A phenylalanine on a short helix was the most distinctive residue of this site on a DUF3592 domain-containing protein. In the starting model, a nanobody surrounded its ring with side chains from all three complementarity-determining regions (CDRs) and the framework. All structures and binding effects described here were computed, and none was measured.

Target sequence: MAGIFLVDSIRLWLHRRNRQKKLQLAQSWPVIAAEVNHWAVVQADEEANAFGVPFQIEAGFHFRLNGEYYGGYFRSVALAGGEAERLAKGTPIVNVRYNPANPDAVAVLAEDNTSSLPFKVFSS

Starting nanobody: QVQLQESGGGLVQAGGSLRLSCAGSGRTDILDYMAWFRQAPGKEREFVSSIVLFGDETVYRDSVKGRFTIARDNAANAVYLQMNSLKPEDTAVYYCAALDDEESQTYWGQGTQVTVSS

Backbone model:
């Protein structure tokens, strides 16, 4: 029992550390405006639900560099539910950082997207 | 790392008004939402209202809609709950709460008593 909980805690800690390392590296990466080309409304977690914000948007994006397509995904923070309709009213753009040596490595930073989207995103 | 302190509770007659305040200190930059919850004696704590700190969207439980207003000041580390047309059933300890959504971490204040007499 105790060994299972320790392994799960280590896996969660490593995942968060690896994400933080990527986000630190991405601080030096160039930024491109990417087209948000699809999204879905999903359930947020129990903590967010308790705050009256039970929904989350998961979205995909793509961009082109020198004729090649690249893409990724991002998630919104938890939302009350009207924000997906606001997204659909335009041609949505998300600002994305990419590693110029390997553009399959992408990051979406919250600080890059304070005015591009009608909601806050998780940096990923 | 985040501390919340409520103020503004007290005793008021039915039909009256109170304004609760919640001051945040510490690493308040990690917070995504602030909210008010309340707990009457013998009952479970219940959601009252929340504000999304990005863009100031607000949410209310149905029983307080139109009577209560949540807002924040420009400093972004304080939240208010304006409570109008108070009823005896609004009597409770009111708690300020804040959520770091990324970490699923909720922070709670110590509570302030609101008592509405008939």
């Amino acid at each position: 029992m105790a060994g299972i909980f320790l392994v799960d805690s280590i896996r969660l800690w490593l995942h968060r550390r690896n994400r933080q390392k990527k986000l630190q590296l991405a601080q030096s990466w160039p930024v491109i405006a990417a087209e948000v080309n699809h999204w879905a409304v999903v359930q947020a977690d129990e903590e967010a639900n308790a705050f009256g914000v039970p929904f989350q948007i998961e979205a995909g994006f793509h961009f082109r560099l020198n004729g090649e397509y690249y893409g990724g995904y991002f998630r919104s923070v938890a939302l009350a539910g009207g924000e997906a309709e606001r997204l659909a009213k335009g041609t949505p753009i998300v600002n994305v950082r990419y590693n110029p040596a390997n553009p399959d490595a992408v990051a979406v930073l919250a600080e890059d997207n304070t005015s591009s989207l009608p909601f806050k995103v998780f940096s990923s | 790392q985040v501390q919340l302190q409520e103020s503004g509770g007290g005793l008021v007659q039915a039909g009256g008004s109170l304004r609760l305040s919640c001051a945040g200190s510490g690493r308040t930059d990690i917070l995504d939402y602030m909210a008010w919850f309340r707990q009457a004696p013998g009952k479970e704590r219940e959601f009252v209202s929340s504000i999304v700190l990005f863009g100031d969207e607000t949410v209310y439980r149905d029983s307080v809609k139109g009577r209560f207003t949540i807002a924040r000041d420009n400093a972004a580390n304080a939240v208010y709950l304006q409570m109008n047309s108070l009823k005896p059933e609004d009597t409770a300890v009111y708690y300020c709460a804040a959520l770091d959504d990324e970490e699923s971490q909720t922070y709670w204040g110590q509570g302030t008593q609101v008592t509405v007499s008939s």

Residues are numbered sequentially along each chain, without an antibody numbering scheme. The phenylalanine was the target's Phe51. Near it lay the target's acidic Asp45 and Glu47, and the site extended to a loop around Ala78 and to Phe119 and Lys120 near the C-terminus. Each trial altered the parent, meaning the leading nanobody at that point, and was judged against it.

## Trial 1: G55N and S104R

The binder's Gly55, in CDR2, had no stable contact with the target, while Ser104, in CDR3, hydrogen-bonded to the target's Asp45. With G55N and S104R together, predicted affinity was higher, and the variant became the parent. Arg104 lay against Asp45 and formed a salt bridge with it, whereas Asn55 found no steady partner. A positive charge beside an acidic patch is the likelier explanation, although neither substitution was tested alone.

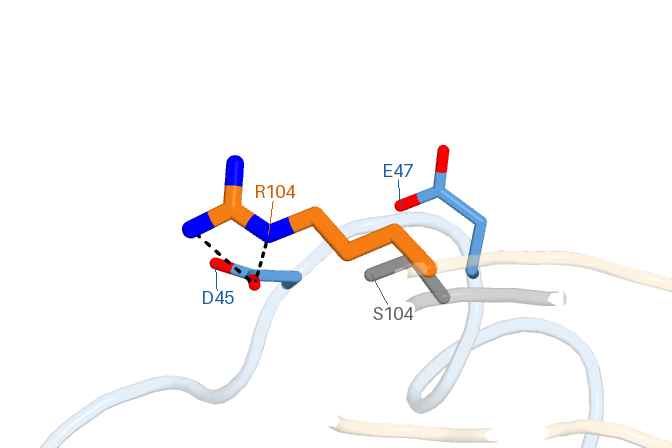
S104R beside the target's Asp45 and Glu47, with the old side chain in gray, the new one in orange and target residues in blue. Throughout, dashed lines are the polar contacts of just the one model drawn; the description keeps to bonds found in a majority of the models.

## Trial 2: A97V and L99Y

In CDR3, Ala97 touched the target's Phe51, and Leu99 rested against its Glu47, Ala48 and Phe51. The pair A97V and L99Y gave much lower predicted affinity. Both new residues kept those contacts, and Tyr99 added a hydrogen bond to the target's Asp45. Elsewhere, the binder gained polar contacts, while its Asp101 lost touch with the target's Phe122. The contacts do not explain so large a loss; crowding around Phe51 by either larger residue is one possibility.

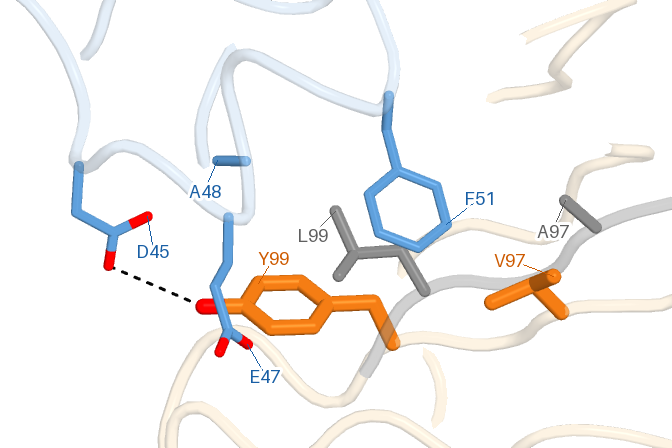
L99Y and A97V with the target's Asp45, Glu47, Ala48 and Phe51.

## Trial 3: Y33H

Tyr33, in CDR1, lay against the target's Phe51, Val53 and Ala78 and hydrogen-bonded to the Ala78 backbone. Y33H raised predicted affinity and was carried forward. His33 touched the same residues, though without the hydrogen bond in this model. The binder's Phe54 now reached the target's Leu79, and Arg104 gained a salt bridge with Glu47. The smaller ring may have let the two surfaces settle closer together.

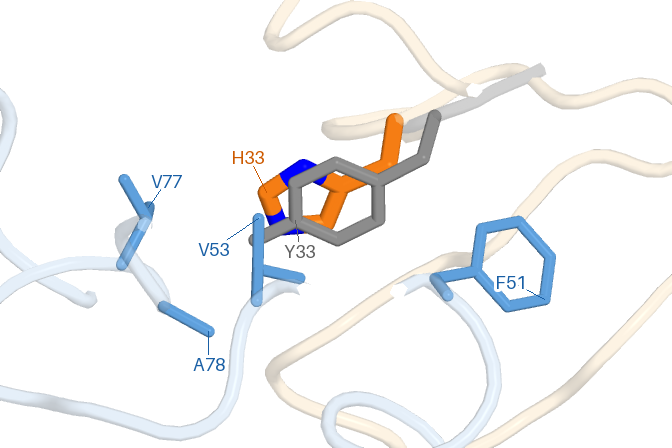
Y33H with the target's Phe51, Val53, Val77 and Ala78.

## Trial 4: H33I and R104I

The binder's His33 contacted the target's Phe51, Val53 and Ala78, and Arg104 formed salt bridges with Asp45 and Glu47. After H33I and R104I, predicted affinity was about the same, and the parent was retained. Ile33 kept Phe51 and Val53 but lost Ala78, while Ile104 lay against both acids without pairing with their charges. The salt bridges were evidently dispensable in this combination, though one substitution may have offset the other.

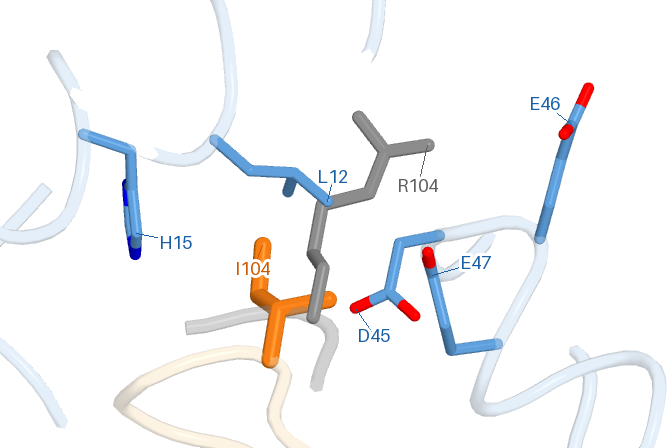
R104I with the target's Leu12, His15, Asp45, Glu46 and Glu47.

## Trial 5: A35L

The methyl group of Ala35, in CDR1, met the target's Phe51. Predicted affinity was far lower with A35L, and the variant could not be placed reliably on the target. Leucine probably filled space that the phenyl ring needed. A hydrophobic pocket helps only while it leaves room for its guest.

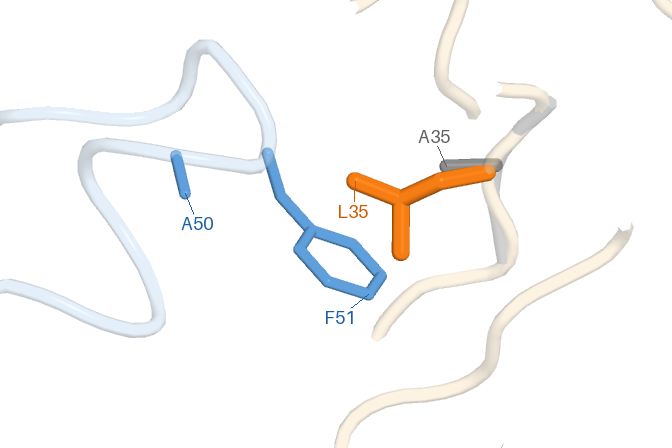
A35L, overlaid on the parent's pose, with the target's Ala50 and Phe51.

## Trial 6: L99E

L99E put a carboxylate where the binder's leucine had touched the target's Glu47, Ala48 and Phe51. Predicted affinity fell sharply, and no dependable model of the complex emerged. In the parent's arrangement, glutamate would have sat near the like charge of Glu47 and been partly shielded from water by nonpolar groups. Both are plausible costs.

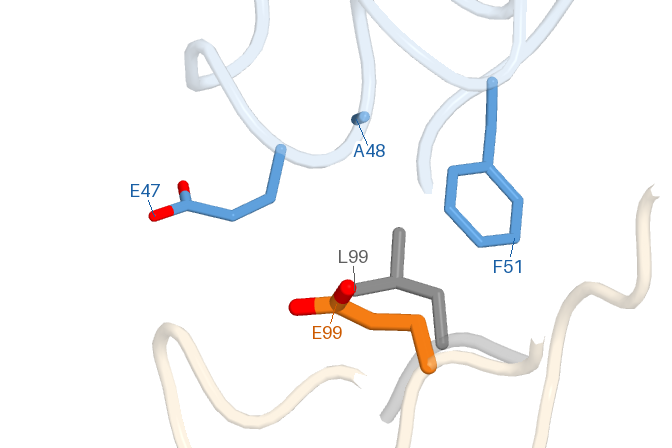
L99E, superimposed on the parent's pose, with the target's Glu47, Ala48 and Phe51.

## Trial 7: L99M

L99M replaced the same leucine, adjoining the target's Glu47, Ala48 and Phe51, with an unbranched side chain. Predicted affinity was essentially unchanged, so Leu99 stayed. Met99 preserved the leucine's contacts, although the binder's Arg104 lost its packing against both acids and its salt bridge with Glu47. Flexible, neutral and similar in size, methionine seemed an adequate stand-in.

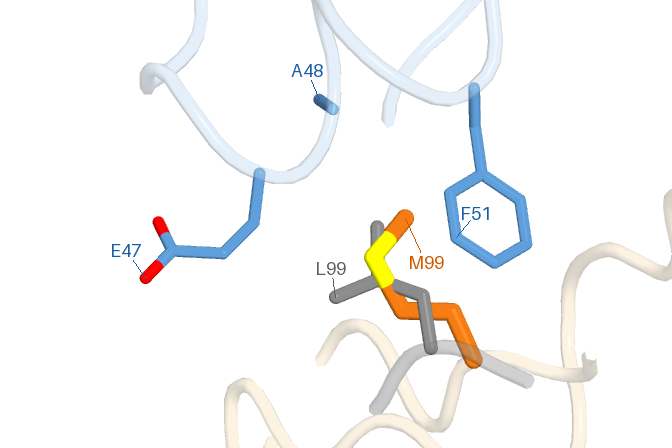
L99M with the target's Glu47, Ala48 and Phe51.

## Trial 8: V59T

Val59, in CDR2, rested against the target's Gly52. V59T left predicted affinity about level and was not adopted. Thr59 only grazed the target's Gly52 and Ala80. Threonine has nearly the shape of valine, with a hydroxyl in place of one methyl, and its acceptance suggests that this position depended little on hydrophobic contact.

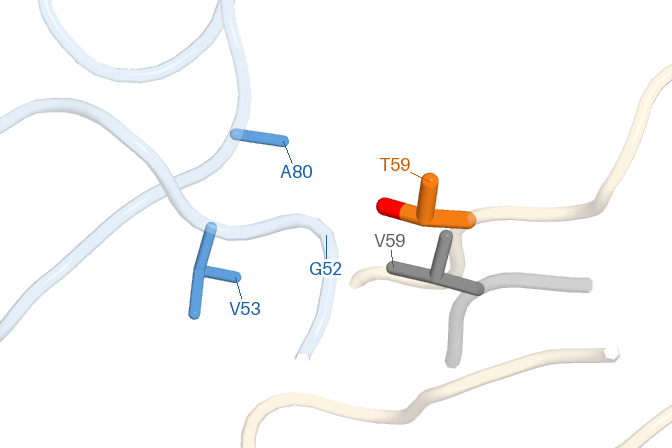
V59T with the target's Gly52, Val53 and Ala80.

## Trial 9: L99I

L99I exchanged the binder's leucine, still in contact with the target's Glu47, Ala48 and Phe51, for its isomer. The result was lower predicted affinity. Ile99 kept Glu47 and Phe51 but lost Ala48, and Glu47 traded its salt bridge with the binder's Arg104 for a hydrogen bond with Thr106. That bridge had also been lost with methionine, without penalty. Isoleucine's branch close to the backbone may instead have fitted the position poorly.

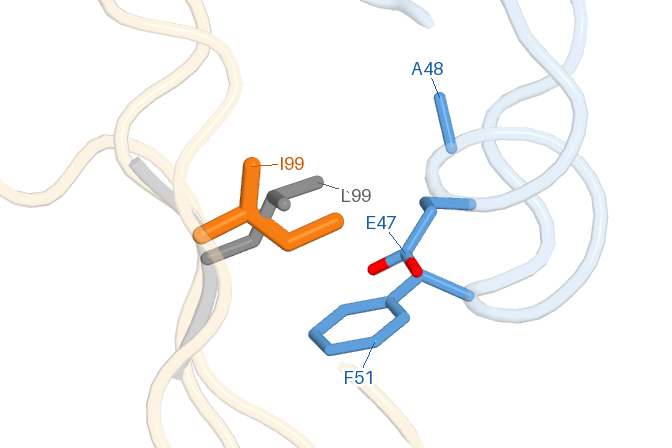
L99I with the target's Glu47, Ala48 and Phe51.

## Trial 10: S50N

The binder's Ser50, in CDR2, hydrogen-bonded to the backbone of the target's Phe51. With S50N, predicted affinity hardly moved, and the parent stood. Asn50 maintained the hydrogen bond and also pressed against Phe51. Either small polar side chain could apparently satisfy the backbone, and the added contact brought no evident benefit.

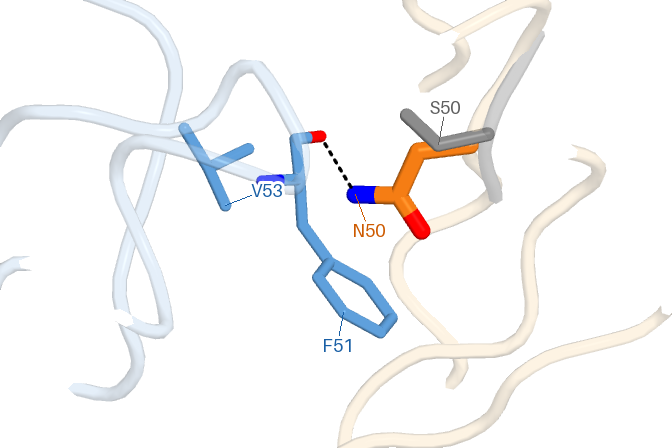
S50N with the target's Phe51 and Val53.

## Trial 11: F54T

Phe54, in CDR2, spanned the target's Val77, Leu79, Phe119 and Lys120. Predicted affinity was lower after F54T. Of those partners, Thr54 reached only Lys120. A short, polar side chain probably could not cover the hydrophobic patch that the aromatic ring had buried.

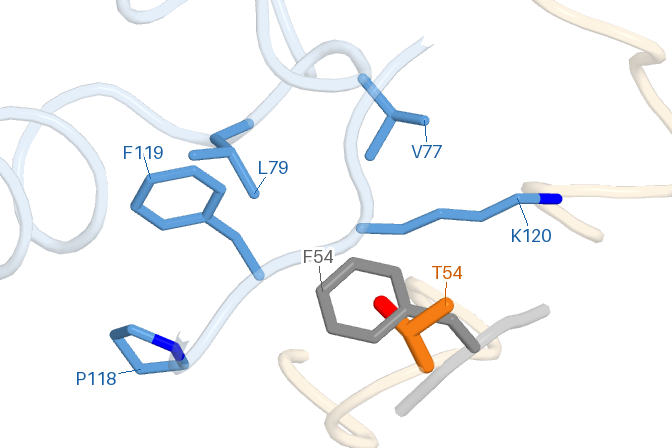
F54T with the target's Val77, Leu79, Pro118, Phe119 and Lys120.

## Trial 12: S50I

S50I removed the binder hydroxyl that hydrogen-bonded to the backbone of the target's Phe51. A large drop in predicted affinity followed, and the binding mode became uncertain. Unlike serine or asparagine, isoleucine has no side-chain group able to make that bond. It may have left a buried backbone group without a partner, and its branched bulk may also have crowded the site.

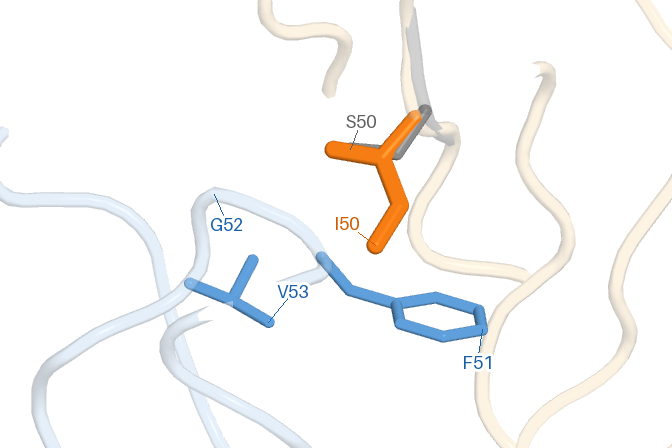
S50I, laid onto the parent's pose, with the target's Phe51, Gly52 and Val53.

## Trial 13: L99N

L99N placed a neutral amide where the binder's leucine met the target's Glu47, Ala48 and Phe51. Predicted affinity was comparable to the parent's, and leucine was kept. Asn99 touched only Phe51, so the Glu47 and Ala48 contacts appeared optional, and losing Ala48 was unlikely to explain the isoleucine result. What leucine, methionine and asparagine share is moderate size, no charge and no branch at the first side-chain carbon.

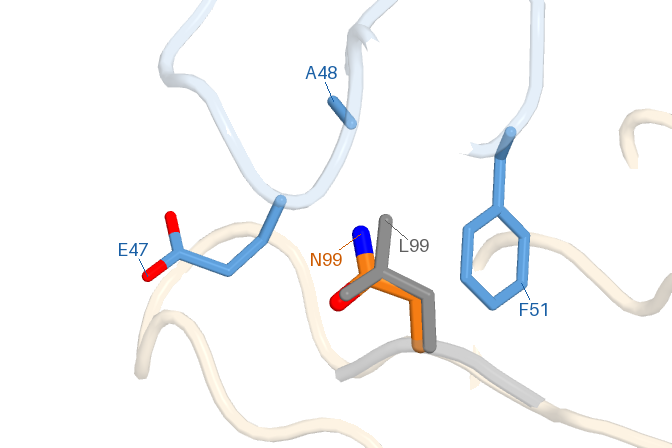
L99N with the target's Glu47, Ala48 and Phe51.

## Trial 14: H33W

The binder's His33 sat among the target's Phe51, Val53 and Ala78. H33W made predicted affinity much lower and yielded no trustworthy placement of the nanobody. Tyrosine, histidine and isoleucine had all been accommodated here, so the broad double ring of tryptophan probably exceeded the available space.

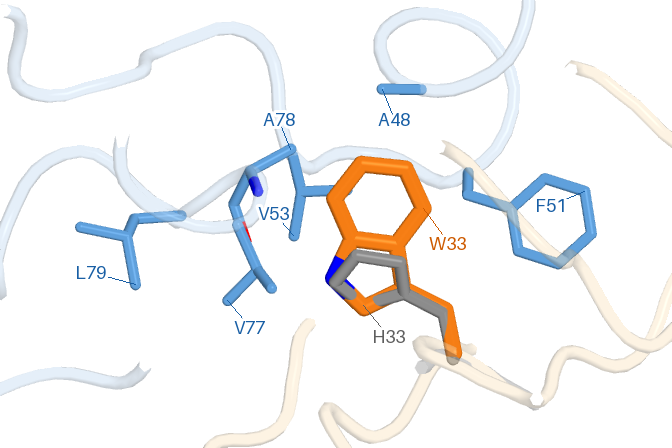
H33W, overlaid on the parent's pose, with the target's Ala48, Phe51, Val53, Val77, Ala78 and Leu79.

## Trial 15: A98Y

Ala98, in CDR3, made only glancing contact with the target's Phe51. For A98Y, predicted affinity was far lower, and the model did not settle on a convincing complex. So faint an original contact explains little. Tyrosine may have disturbed the conformation of CDR3, displacing the neighboring binder residues 97 and 99 that lined the pocket.

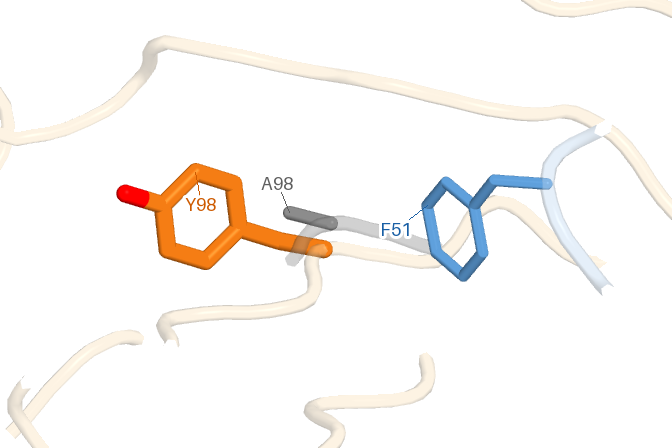
A98Y, superimposed on the parent's pose, with the target's Phe51.

## Trial 16: A97L

A97L enlarged the CDR3 alanine that directly touched the target's Phe51. Predicted affinity dropped steeply, leaving no reliable bound structure. As at position 35, leucine probably intruded on the ring's space. This made it plausible that A97V had contributed to the loss in trial 2, without clearing L99Y.

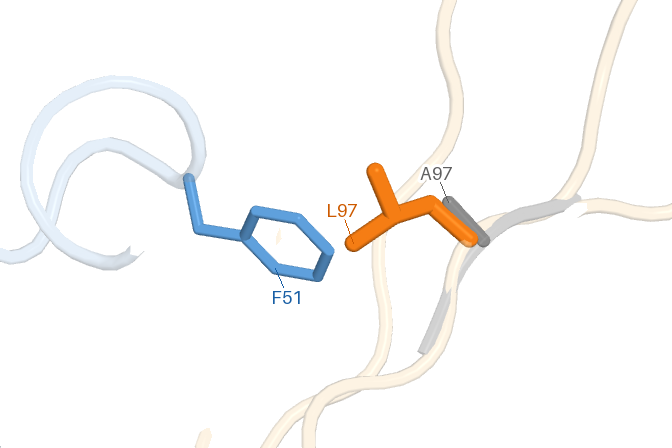
A97L, laid onto the parent's pose, with the target's Phe51.

## Trial 17: E57A

Glu57, in CDR2, touched the target's Ala80 and Glu83, bringing two negative charges close together. E57A gave higher predicted affinity and became the new parent. Ala57 still contacted Glu83 but no longer reached Ala80. Relief of charge repulsion most likely outweighed the lost contact.

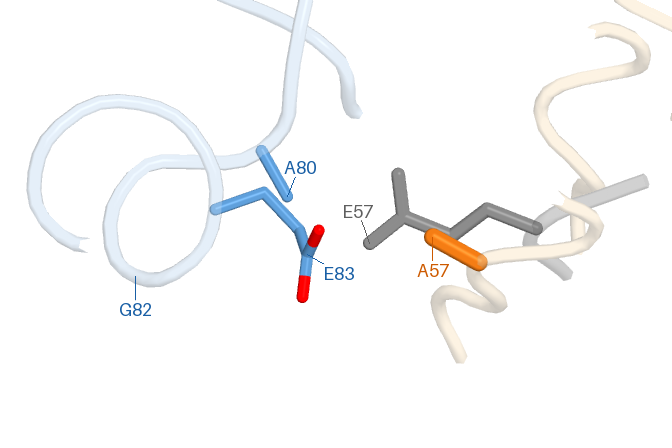
E57A with the target's Ala80, Gly82 and Glu83.

## Trial 18: F54V and E103H

The binder's Phe54 covered the target's Val77, Leu79, Phe119 and Lys120. Glu103, in CDR3, made a salt bridge with the target's Arg19, a hydrogen bond to Gln20 and a backbone hydrogen bond with Arg16. Together, F54V and E103H lowered predicted affinity, and neither was kept. Val54 retained only Lys120, His103 had no stable partner, and Ala57 lost contact with the target's Glu83. Valine repeated the contact losses seen with threonine, suggesting that reach mattered at position 54, but the cost of E103H could not be separated.

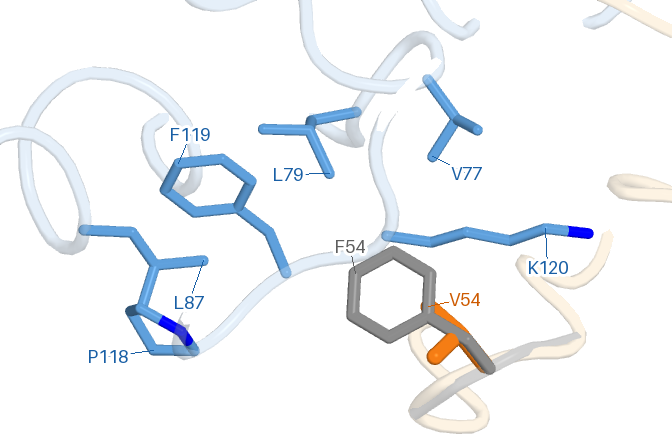
F54V with the target's Val77, Leu79, Leu87, Pro118, Phe119 and Lys120.

## The resulting design and its site

The best design was that of trial 17, carrying Y33H, G55N, E57A and S104R, and its predicted affinity was far higher than the starting nanobody's. In its confidently modelled interface, His33 hydrogen-bonded to the backbone of the target's Ala78, and Asn55 to Glu83.

Final nanobody: QVQLQESGGGLVQAGGSLRLSCAGSGRTDILDHMAWFRQAPGKEREFVSSIVLFNDATVYRDSVKGRFTIARDNAANAVYLQMNSLKPEDTAVYYCAALDDEERQTYWGQGTQVTVSS

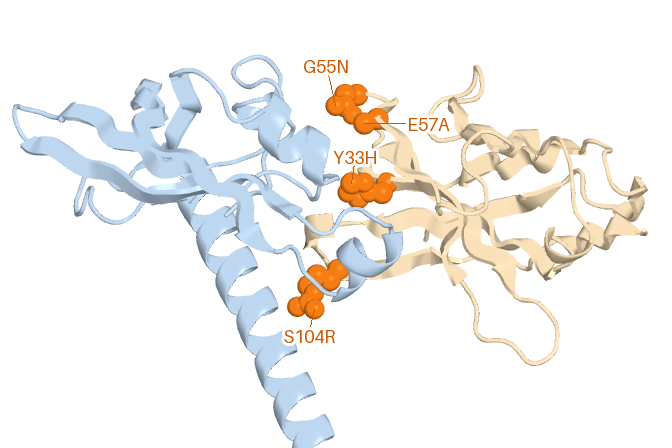
The final complex, with the target in pale blue, the binder in pale orange and the side chains that differ from the start as orange spheres.

Above all, the predictions favored a roomy enough pocket for the target's Phe51. On the binder, that meant alanine at 35 and 97, and also at the adjacent position 98. Histidine suited position 33, a small hydrogen-bonding residue suited 50, and leucine, methionine or asparagine suited 99. The framework's Phe37 and Phe47 helped line the pocket but were never varied.

Beyond the pocket, the predictions favored a large hydrophobic side chain, phenylalanine, at binder position 54 to cover the target's Val77, Leu79 and Phe119, and uncharged alanine at 57 beside Glu83. Arginine at 104 complemented the target's Asp45 and Glu47, though it was not shown to be essential. The binder's acidic Asp32, Glu102 and Glu103 paired with the target's Lys120 or Arg19, with their individual contributions untested.

The substitutions to avoid, by these predictions, were added bulk at 35, 97 or 98, tryptophan at 33, isoleucine at 50 or 99, a short side chain at 54, and a negative charge at 57 or 99, where it faced one of the target's own glutamates.